Nanobody mutants against RuvC

The target was the crossover junction endodeoxyribonuclease RuvC from Alphaproteobacteria.

Target sequence: MRILGLDPSLSSTGWGIIEVESNRMRYVADGYIKTDAKMNIADRLAVIHNCLNEVLAAYRPDEAAIEQVFLNDNPTSTIKLGMARGVVILAPSLFGITVTEYEPNKIKKAVVGVGKAAKNQVETMVKILLPGCRPKNNDSSDALAIAICHFNNRGIRKLGGGS

Starting nanobody, numbered sequentially along the chain: QVQLQESGGGLVQAGGSLRLSCAGSGRTSSIVLTAWFRQAPGKEREFVSSILLAGDYTVYRDSVKGRFTIARDNAANAVYLQMNSLKPEDTAVYYCAAKLNLLGPWYWGQGTQVTVSS

Co-folded model of the target and the binder:
């Protein structure tokens, strides 16, 4: 089965895909979706939606994961992130893929063993945990970290009767 | 709490058509997304099609696009799947599923058998 990790951003949405077989994870792919800041917001969201649909069609993930957001001191930045998150949640949902949210500290802890890890520590551990992985940039590396977090936590969530 | 009941399954020859219906009861006004899944013997359950009810936006698995149509029947409070140009590989148990919010769980019907003979 395949897990899609998603790091939403209006300017550069990261995505990463891992394969899960026999309680082991394997790198499949990673990338990012850039939009031009000079475009109006609706067109930027359409780019994210259309590109993410191509990723979903090409790799057919079974489950998806996203980083949880918290309010910050910049309301405009928070609103723009919320818009990008809406599209990023909607696209896999329309393909019948459940999206699970994880706190930032939980994601870092899952990859490096501590919640307050430096950014370079996260990328380094992603490369170690996913042999053969060369992340395209920091956004796709963060997306792979989110997928790894979901791999570590998905077993607990399978106690219910639903799919 | 929503309950779903599929109907319209059966045996059909290749190239034929069937219409599946998904009727809901309970908190049906809260449904935001309805989908069809299918499961062939010995295979994992797979996505077929979905409809986002607040605008009838539809999505299809590539292998059924152009042959299957998902739509809402507002009068019957139901969602249907029109299946045309059926192939033997479409043989499966078809499940209706609904979400009351996109981050929530699926609520499943019991399934209806579709068998396509060659």
């Amino acid at each position: 089965m395949r897990i899609l990790g998603l790091d939403p951003s209006l300017s550069s949405t990261g995505w990463g895909i891992i394969e899960v077989e026999s309680n082991r994870m394997r790198y499949v792919a990673d990338g990012y979706i850039k939009t031009d800041a000079k475009m109006n917001i609706a067109d930027r969201l359409a780019v994210i939606h259309n590109c993410l649909n191509e990723v979903l069609a090409a790799y057919r993930p079974d489950e998806a994961a996203i980083e949880q957001v918290f309010l910050n001191d910049n309301p405009t930045s928070t609103i723009k992130l919320g818009m990008a998150r809406g599209v990023v949640i909607l696209a896999p949902s329309l393909f019948g893929i459940t999206v699970t949210e994880y706190e930032p500290n939980k994601i870092k802890k899952a990859v490096v063993g501590v919640g307050k890890a430096a950014k370079n520590q996260v990328e380094t551990m992603v490369k170690i945990l996913l042999p053969g992985c060369r992340p395209k940039n920091n956004d796709s590396s963060d997306a792979l970290a989110i997928a790894i977090c979901h791999f570590n936590n998905r077993g607990i969530r399978k106690l219910g009767g639903g799919s | 709490q929503v309950q779903l009941q599929e109907s319209g399954g059966g045996l059909v020859q290749a190239g034929g058509s069937l219409r599946l219906s998904c009727a809901g009861s309970g908190r049906t006004s809260s449904i935001v997304l309805t989908a069809w899944f299918r499961q062939a013997p010995g295979k994992e359950r797979e996505f077929v099609s979905s409809i986002l009810l607040a605008g009838d936006y539809t999505v299809y698995r590539d292998s059924v696009k152009g042959r299957f149509t998902i739509a809402r029947d507002n009068a019957a409070n139901a969602v249907y799947l029109q299946m045309n140009s059926l192939k033997p590989e479409d043989t499966a148990v078809y499940y209706c599923a609904a979400k009351l919010n996109l981050l929530g769980p699926w609520y499943w019907g019991q399934g209806t058998q579709v068998t396509v003979s060659s």

All structures and binding effects here were predicted by computation, not measured.

The Trp106Arg mutant was predicted to bind about as tightly as the starting nanobody, which remained the reference. In CDR3, Trp106 had rested against target Gly96. Arginine instead hydrogen-bonded to that glycine's backbone and to target Thr98, while binder Leu52 lost contact with target Leu94. Polar bonds to this loop may have roughly offset the lost packing.

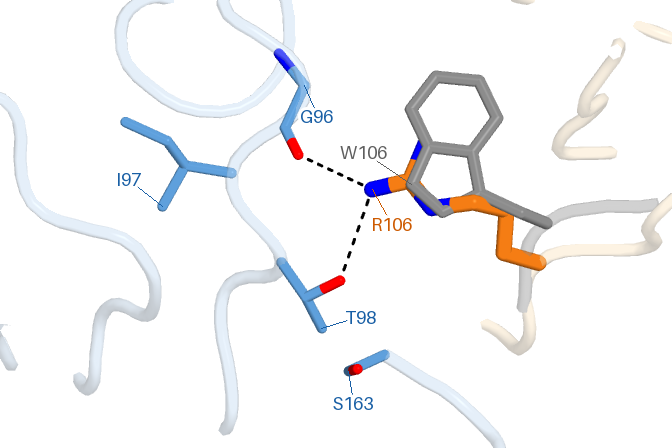
Trp106Arg beside target Gly96, Ile97, Thr98 and Ser163, with the old side chain gray, the new one orange and target residues blue. These views use one predicted model apiece and draw its polar contacts as dashes; some don't hold up in repeat predictions, and the text doesn't count them.

Leu33Tyr, Lys99Asn and Trp106Thr together were computed to be strongly negative for binding. In the reference, CDR1 Leu33 grazed target Ser93 and Leu94, CDR3 Lys99 grazed target Thr98, and Trp106 covered target Gly96. The mutant could not be placed reliably on the target, so its contacts offered no explanation.

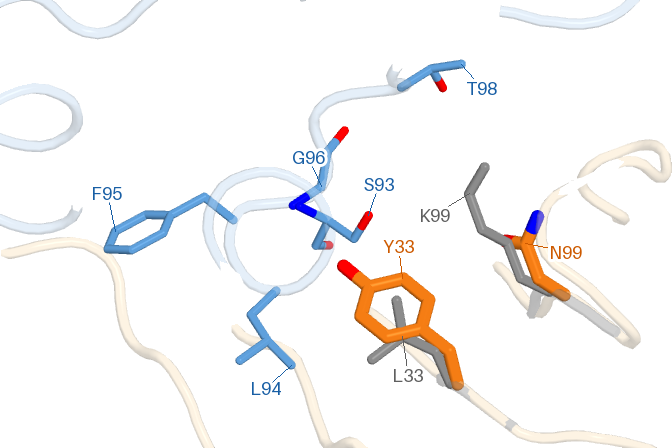
Leu33Tyr and Lys99Asn, laid onto the reference pose, near target Ser93, Leu94, Phe95, Gly96 and Thr98.

Tyr57Gln, compared with the reference, was predicted to reduce affinity. The CDR2 tyrosine had lain against target Leu94, and with glutamine the binding mode became uncertain. In this background, the ring may have supplied nonpolar surface that the rest of the interface could not spare.

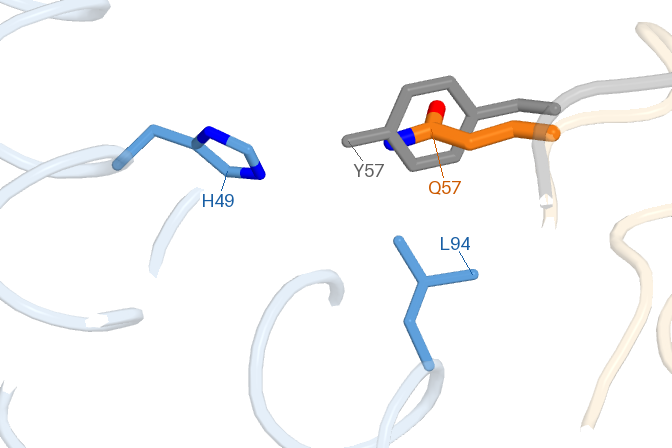
Tyr57Gln near target His49 and Leu94.

The mutant combining Ser50Asn, Lys99His and Leu102Ala was modelled as binding far less tightly than the reference, with no dependable structure of the complex. CDR2 Ser50 had hydrogen-bonded to the backbone of target Leu94, Lys99 had brushed target Thr98, and CDR3 Leu102 had contacted target Ser93. Asparagine could have been too long for that bond, or alanine too short to reach the helix, but the effects were not separated.

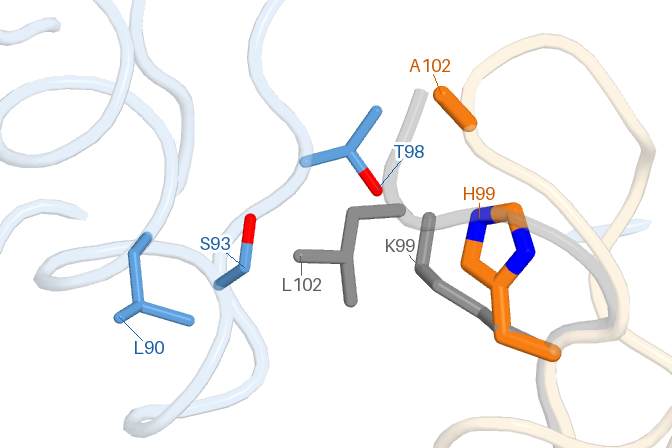
Leu102Ala and Lys99His, laid onto the reference pose, near target Leu90, Ser93 and Thr98.

Leu52Ala with Leu102Phe had a large negative computed effect on binding. These leucines, in CDR2 and CDR3, had met target Leu94 and Ser93 respectively, and the mutant's position on the target was unresolved. Either a gap left by alanine or crowding by the rigid phenyl ring could have spoiled the fit against the helix.

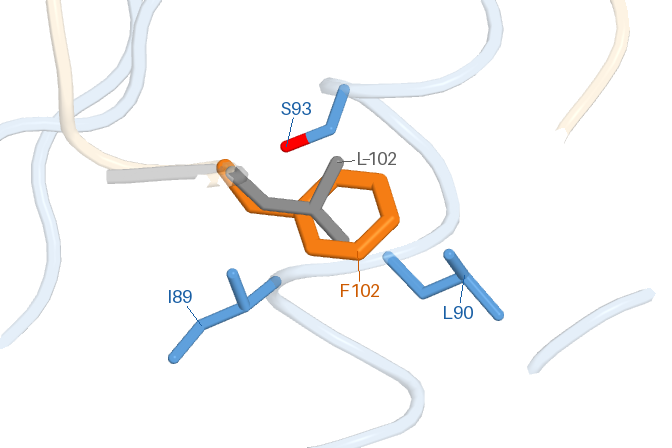
Leu102Phe near target Ile89, Leu90 and Ser93.

Leu33Val, Tyr57Phe and Leu103Ile were together predicted to lower affinity relative to the reference. Leu33 had lightly touched target Ser93 and Leu94, Tyr57 had met target Leu94, and CDR3 Leu103 had bridged target Ile89 and Val99. No trustworthy pose emerged despite the conservative chemistry. Valine and isoleucine branch closer to the backbone than leucine, so shape may have mattered, as may the lost tyrosine hydroxyl.

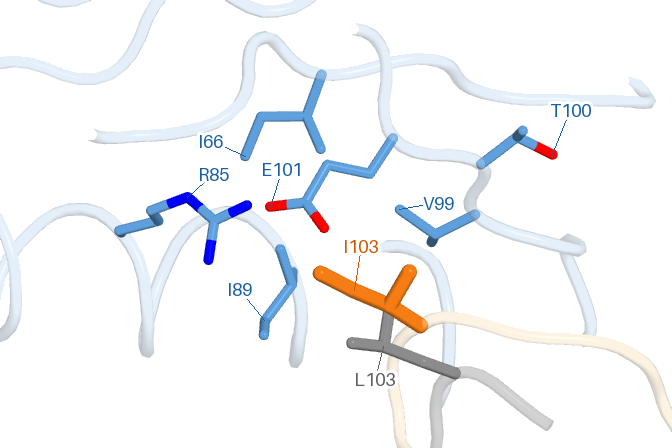
Leu103Ile among target Ile66, Arg85, Ile89, Val99, Thr100 and Glu101.

The Ser50Asp, Leu52Ile and Leu102Phe mutant was expected to bind much more weakly than the reference, and its placement was uncertain. The original residues had bonded to the backbone of target Leu94, packed against its side chain and touched target Ser93, respectively. Aspartate cannot normally donate a hydrogen bond as serine does and is costly to bury, which was one possible cause among the three mutations.

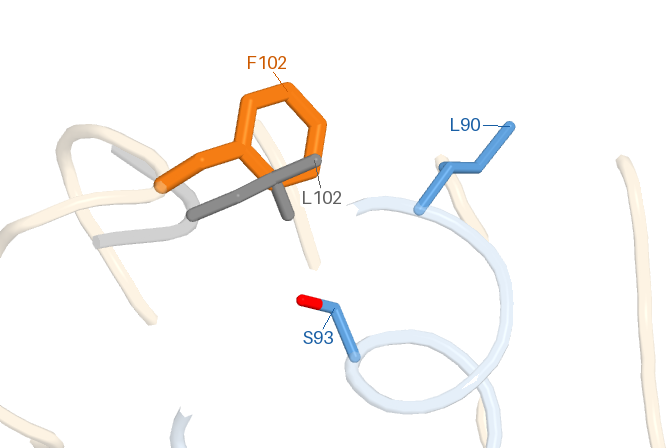
Leu102Phe, laid onto the reference pose, near target Leu90 and Ser93.

Lys99Leu was computed to be positive for binding and became the reference. Lysine had only grazed target Thr98, and leucine made no persistent target contact. Other binder residues shifted, however: Leu33 settled against target Ser93, Leu102 gained target Ile89, and Leu52 moved from target Leu94 to Leu90. The benefit therefore seemed indirect, perhaps because an aliphatic side chain here helped seat the loops on the largely nonpolar helix.

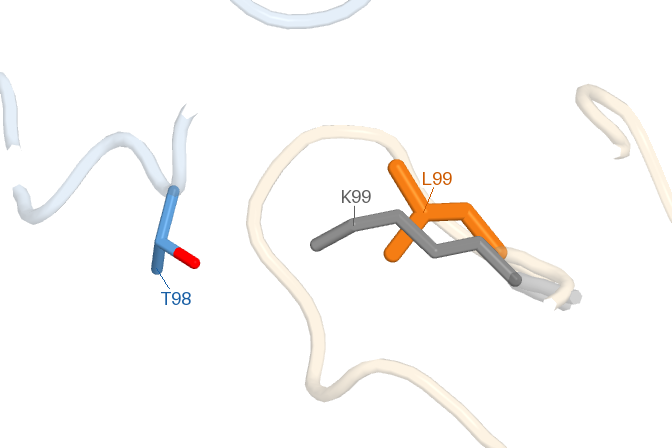
Lys99Leu near target Thr98.

Leu52Val with Tyr57Trp was predicted to reduce affinity sharply from the new reference. Leu52 had been against target Leu90 and Tyr57 against target Leu94, but the mutant had no well-defined binding mode. Shortening one CDR2 side chain while enlarging the other may have mismatched the helix surface, although both stayed hydrophobic.

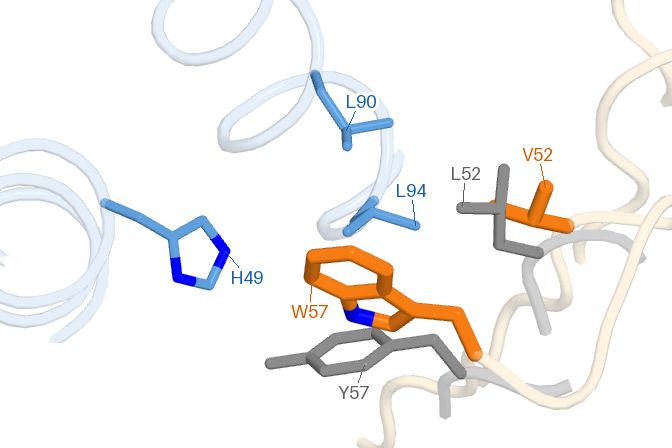
Tyr57Trp and Leu52Val near target His49, Leu90 and Leu94.

The Leu52Pro mutant was modelled as binding far less tightly than the reference. Leucine had reached target Leu90, whereas the proline mutant could not be positioned with confidence. Proline is shorter, restricts the backbone and lacks an amide hydrogen, so it may have distorted CDR2 as well as giving up the contact.

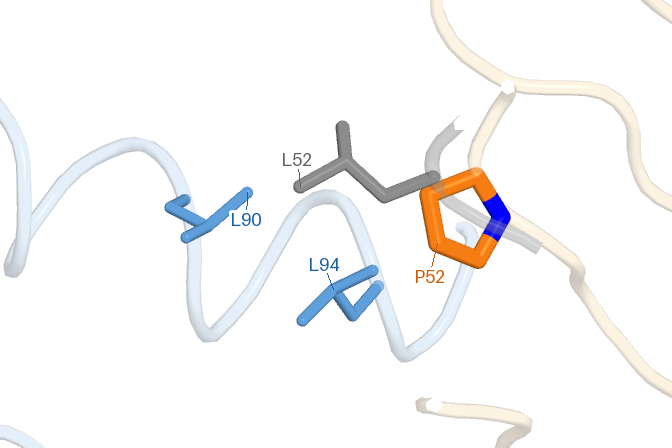
Leu52Pro near target Leu90 and Leu94.

Val32Ile, Leu33Ile and Trp106Arg together improved computed binding, and all three were carried forward. Position 32 in CDR1 had no lasting target contact either way. Ile33 touched both target Ser93 and Leu94, where leucine had packed only against Ser93, and binder Leu52 lost target Leu90. Arg106 kept the packing on target Gly96 and the hydrogen bond to target Thr98 that tryptophan made in this reference. Since Trp106Arg alone had been neutral earlier, CDR1 was a plausible but unproven source of the gain.

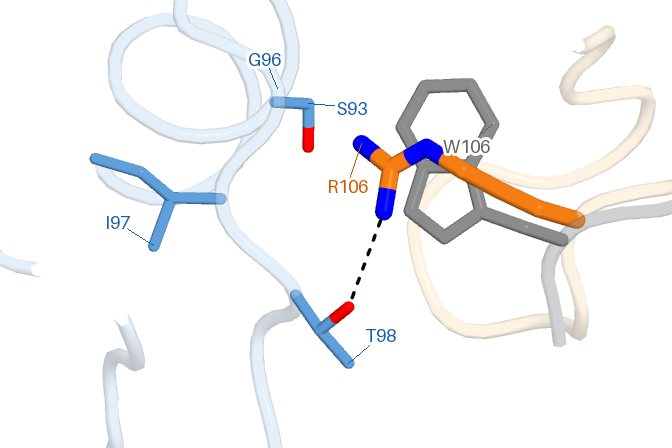
Trp106Arg beside target Ser93, Gly96, Ile97 and Thr98.

Ser29Asp, compared with the reference, was predicted to leave affinity about the same and was not kept. Neither residue at this CDR1 position engaged the target, so the added charge probably had little to interact with.

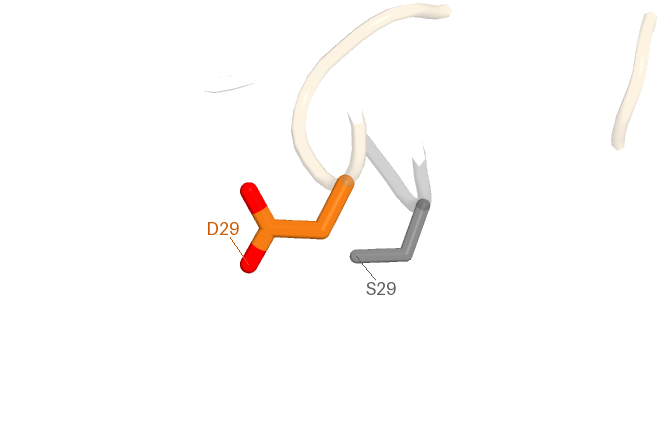
Ser29Asp, with no target residue close enough to be drawn.

The mutant carrying Leu53His and Leu100Val was predicted to bind more tightly than the reference and replaced it. Neither CDR2 position 53 nor CDR3 position 100 held a target contact before or after, but binder Leu52 regained target Leu94. A small adjustment of the loops was possible, though the contacts did not show which mutation helped.

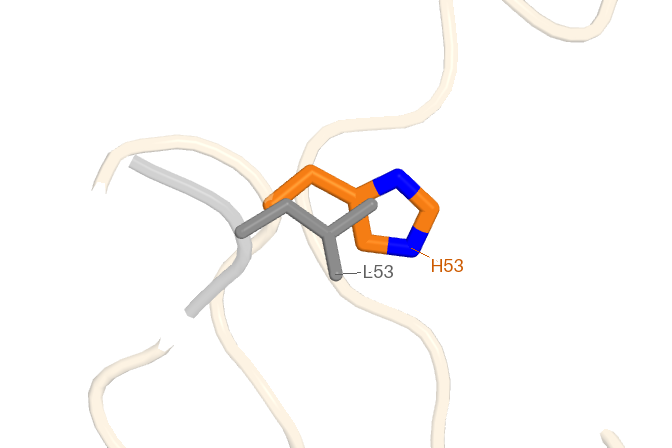
Leu53His, with no target residue close enough to be drawn.

Asp56Gly, Tyr57Gln and Asn101Asp were jointly positive for computed binding and gave the next reference. Positions 56 in CDR2 and 101 in CDR3 made no stable target contact in either form, and Gln57 lay against target Leu94 as tyrosine had. Binder Leu52 lost target Leu94 and binder Arg106 stopped packing against target Gly96, but framework Arg61 was no longer close to target Arg60. Relief of that repulsion between positive charges may have helped. Tyr57Gln alone had been unfavorable in the starting nanobody, so its effect either depended on context or was outweighed here.

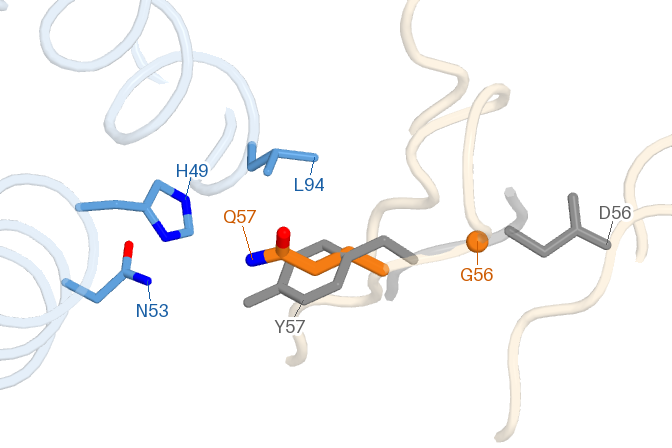
Tyr57Gln and Asp56Gly near target His49, Asn53 and Leu94.

Ile33Leu, Gln57Tyr and Arg106Trp, all returns to starting residues, were together predicted to reduce affinity. Position 33 still met target Ser93 and Leu94, and position 57 still met target Leu94. Tryptophan kept the hydrogen bond to target Thr98 but exchanged arginine's bond to the target Gly96 backbone for packing. That bond may have mattered in this background, although such similar contacts did not settle the cause.

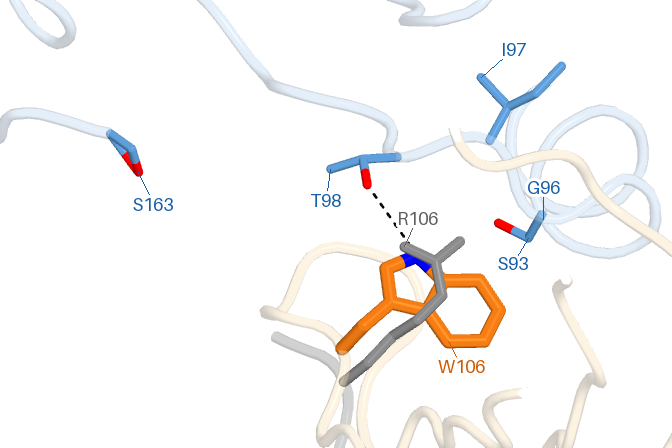
Arg106Trp beside target Ser93, Gly96, Ile97, Thr98 and Ser163.

The Val59Ile, Leu99Tyr and Leu103Tyr mutant was expected to bind far less tightly than the reference and yielded no reliable complex. CDR2 Val59 had fitted against target Leu94 and Phe95, Leu99 had skimmed target Ser93, and Leu103 had nestled among target Ile89, Val99 and Glu101. Every replacement was larger, so crowding was a reasonable guess.

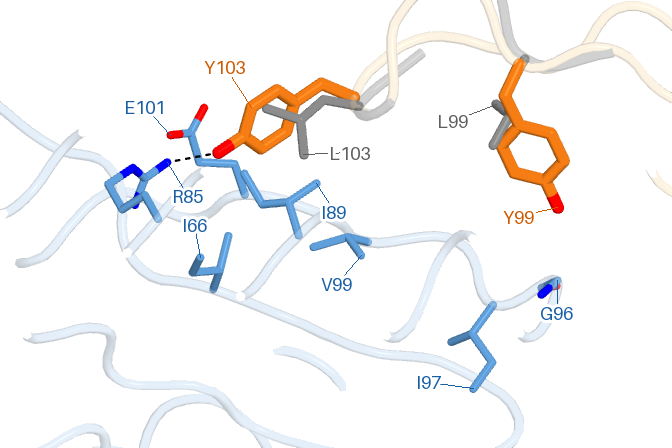
Leu103Tyr and Leu99Tyr near target Ile66, Arg85, Ile89, Gly96, Ile97, Val99 and Glu101.

Ile33Thr, Gln57Thr and Leu99Ser were computed to be strongly negative for binding, leaving the pose undetermined. Ile33 had covered target Ser93 and Leu94, Gln57 had met target Leu94, and Leu99 had lightly touched target Ser93. Small hydroxyl-bearing side chains probably offered too little nonpolar surface around this helix, though no single mutation could be blamed.

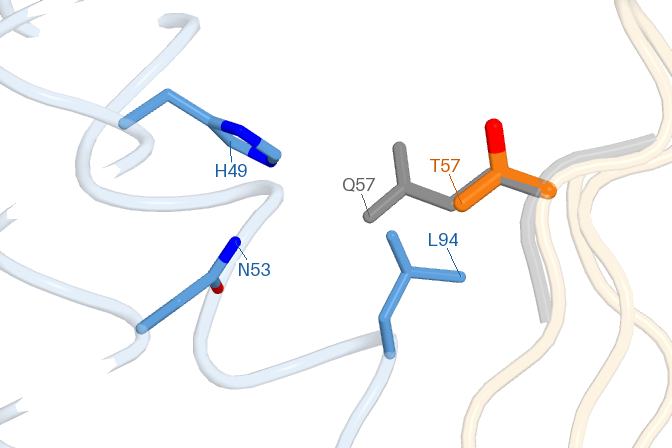
Gln57Thr, laid onto the reference pose, near target His49, Asn53 and Leu94.

The best design overall carried Val32Ile, Leu33Ile, Leu53His, Asp56Gly, Tyr57Gln, Lys99Leu, Leu100Val, Asn101Asp and Trp106Arg. It was predicted to bind far better than the starting nanobody, with a confidently modelled interface.

Final sequence: QVQLQESGGGLVQAGGSLRLSCAGSGRTSSIIITAWFRQAPGKEREFVSSILHAGGQTVYRDSVKGRFTIARDNAANAVYLQMNSLKPEDTAVYYCAALVDLLGPRYWGQGTQVTVSS

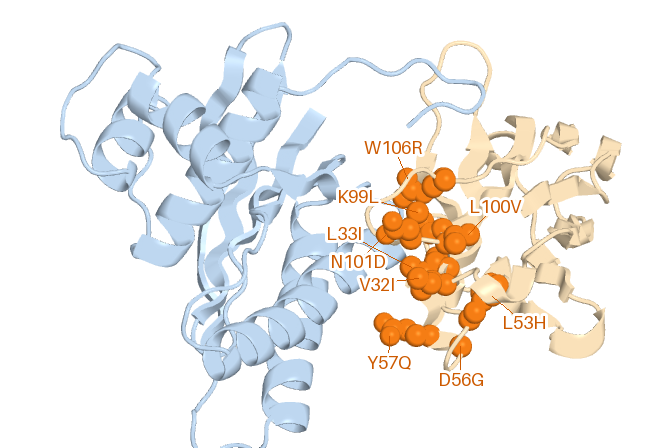
The whole final complex, with the target pale blue, the binder pale orange and side chains that differ from the start as orange spheres.

Overall, the predictions favored close, mostly aliphatic packing on the target helix from Ile89 to Phe95. Binder Leu102 covered target Ile89 and Leu90, and binder Leu103 reached from target Ile89 to strand residues Val99 and Glu101. Binder Ile33, Val59 and the chain of Gln57 gathered around target Leu94, while framework Phe37 and Phe47 lay over target Gly96, with Phe47 also on Phe95. The polar contacts came from a small hydroxyl at binder Ser50 bonding to the target Leu94 backbone, a long donor at binder Arg106 bonding to target Gly96 and Thr98, and an acid at framework Asp62 forming a salt bridge with target Arg60.

The predictions also favored leucine at binder positions 52 and 99, despite their shifting or slight contacts, and Lys99Leu was the only gain traced to one mutation. They disfavored proline at binder position 52 and, on evidence from combined mutants only, replacing Ser50, putting aromatic rings at 99, 102 or 103, and putting small polar residues at 33 or 99.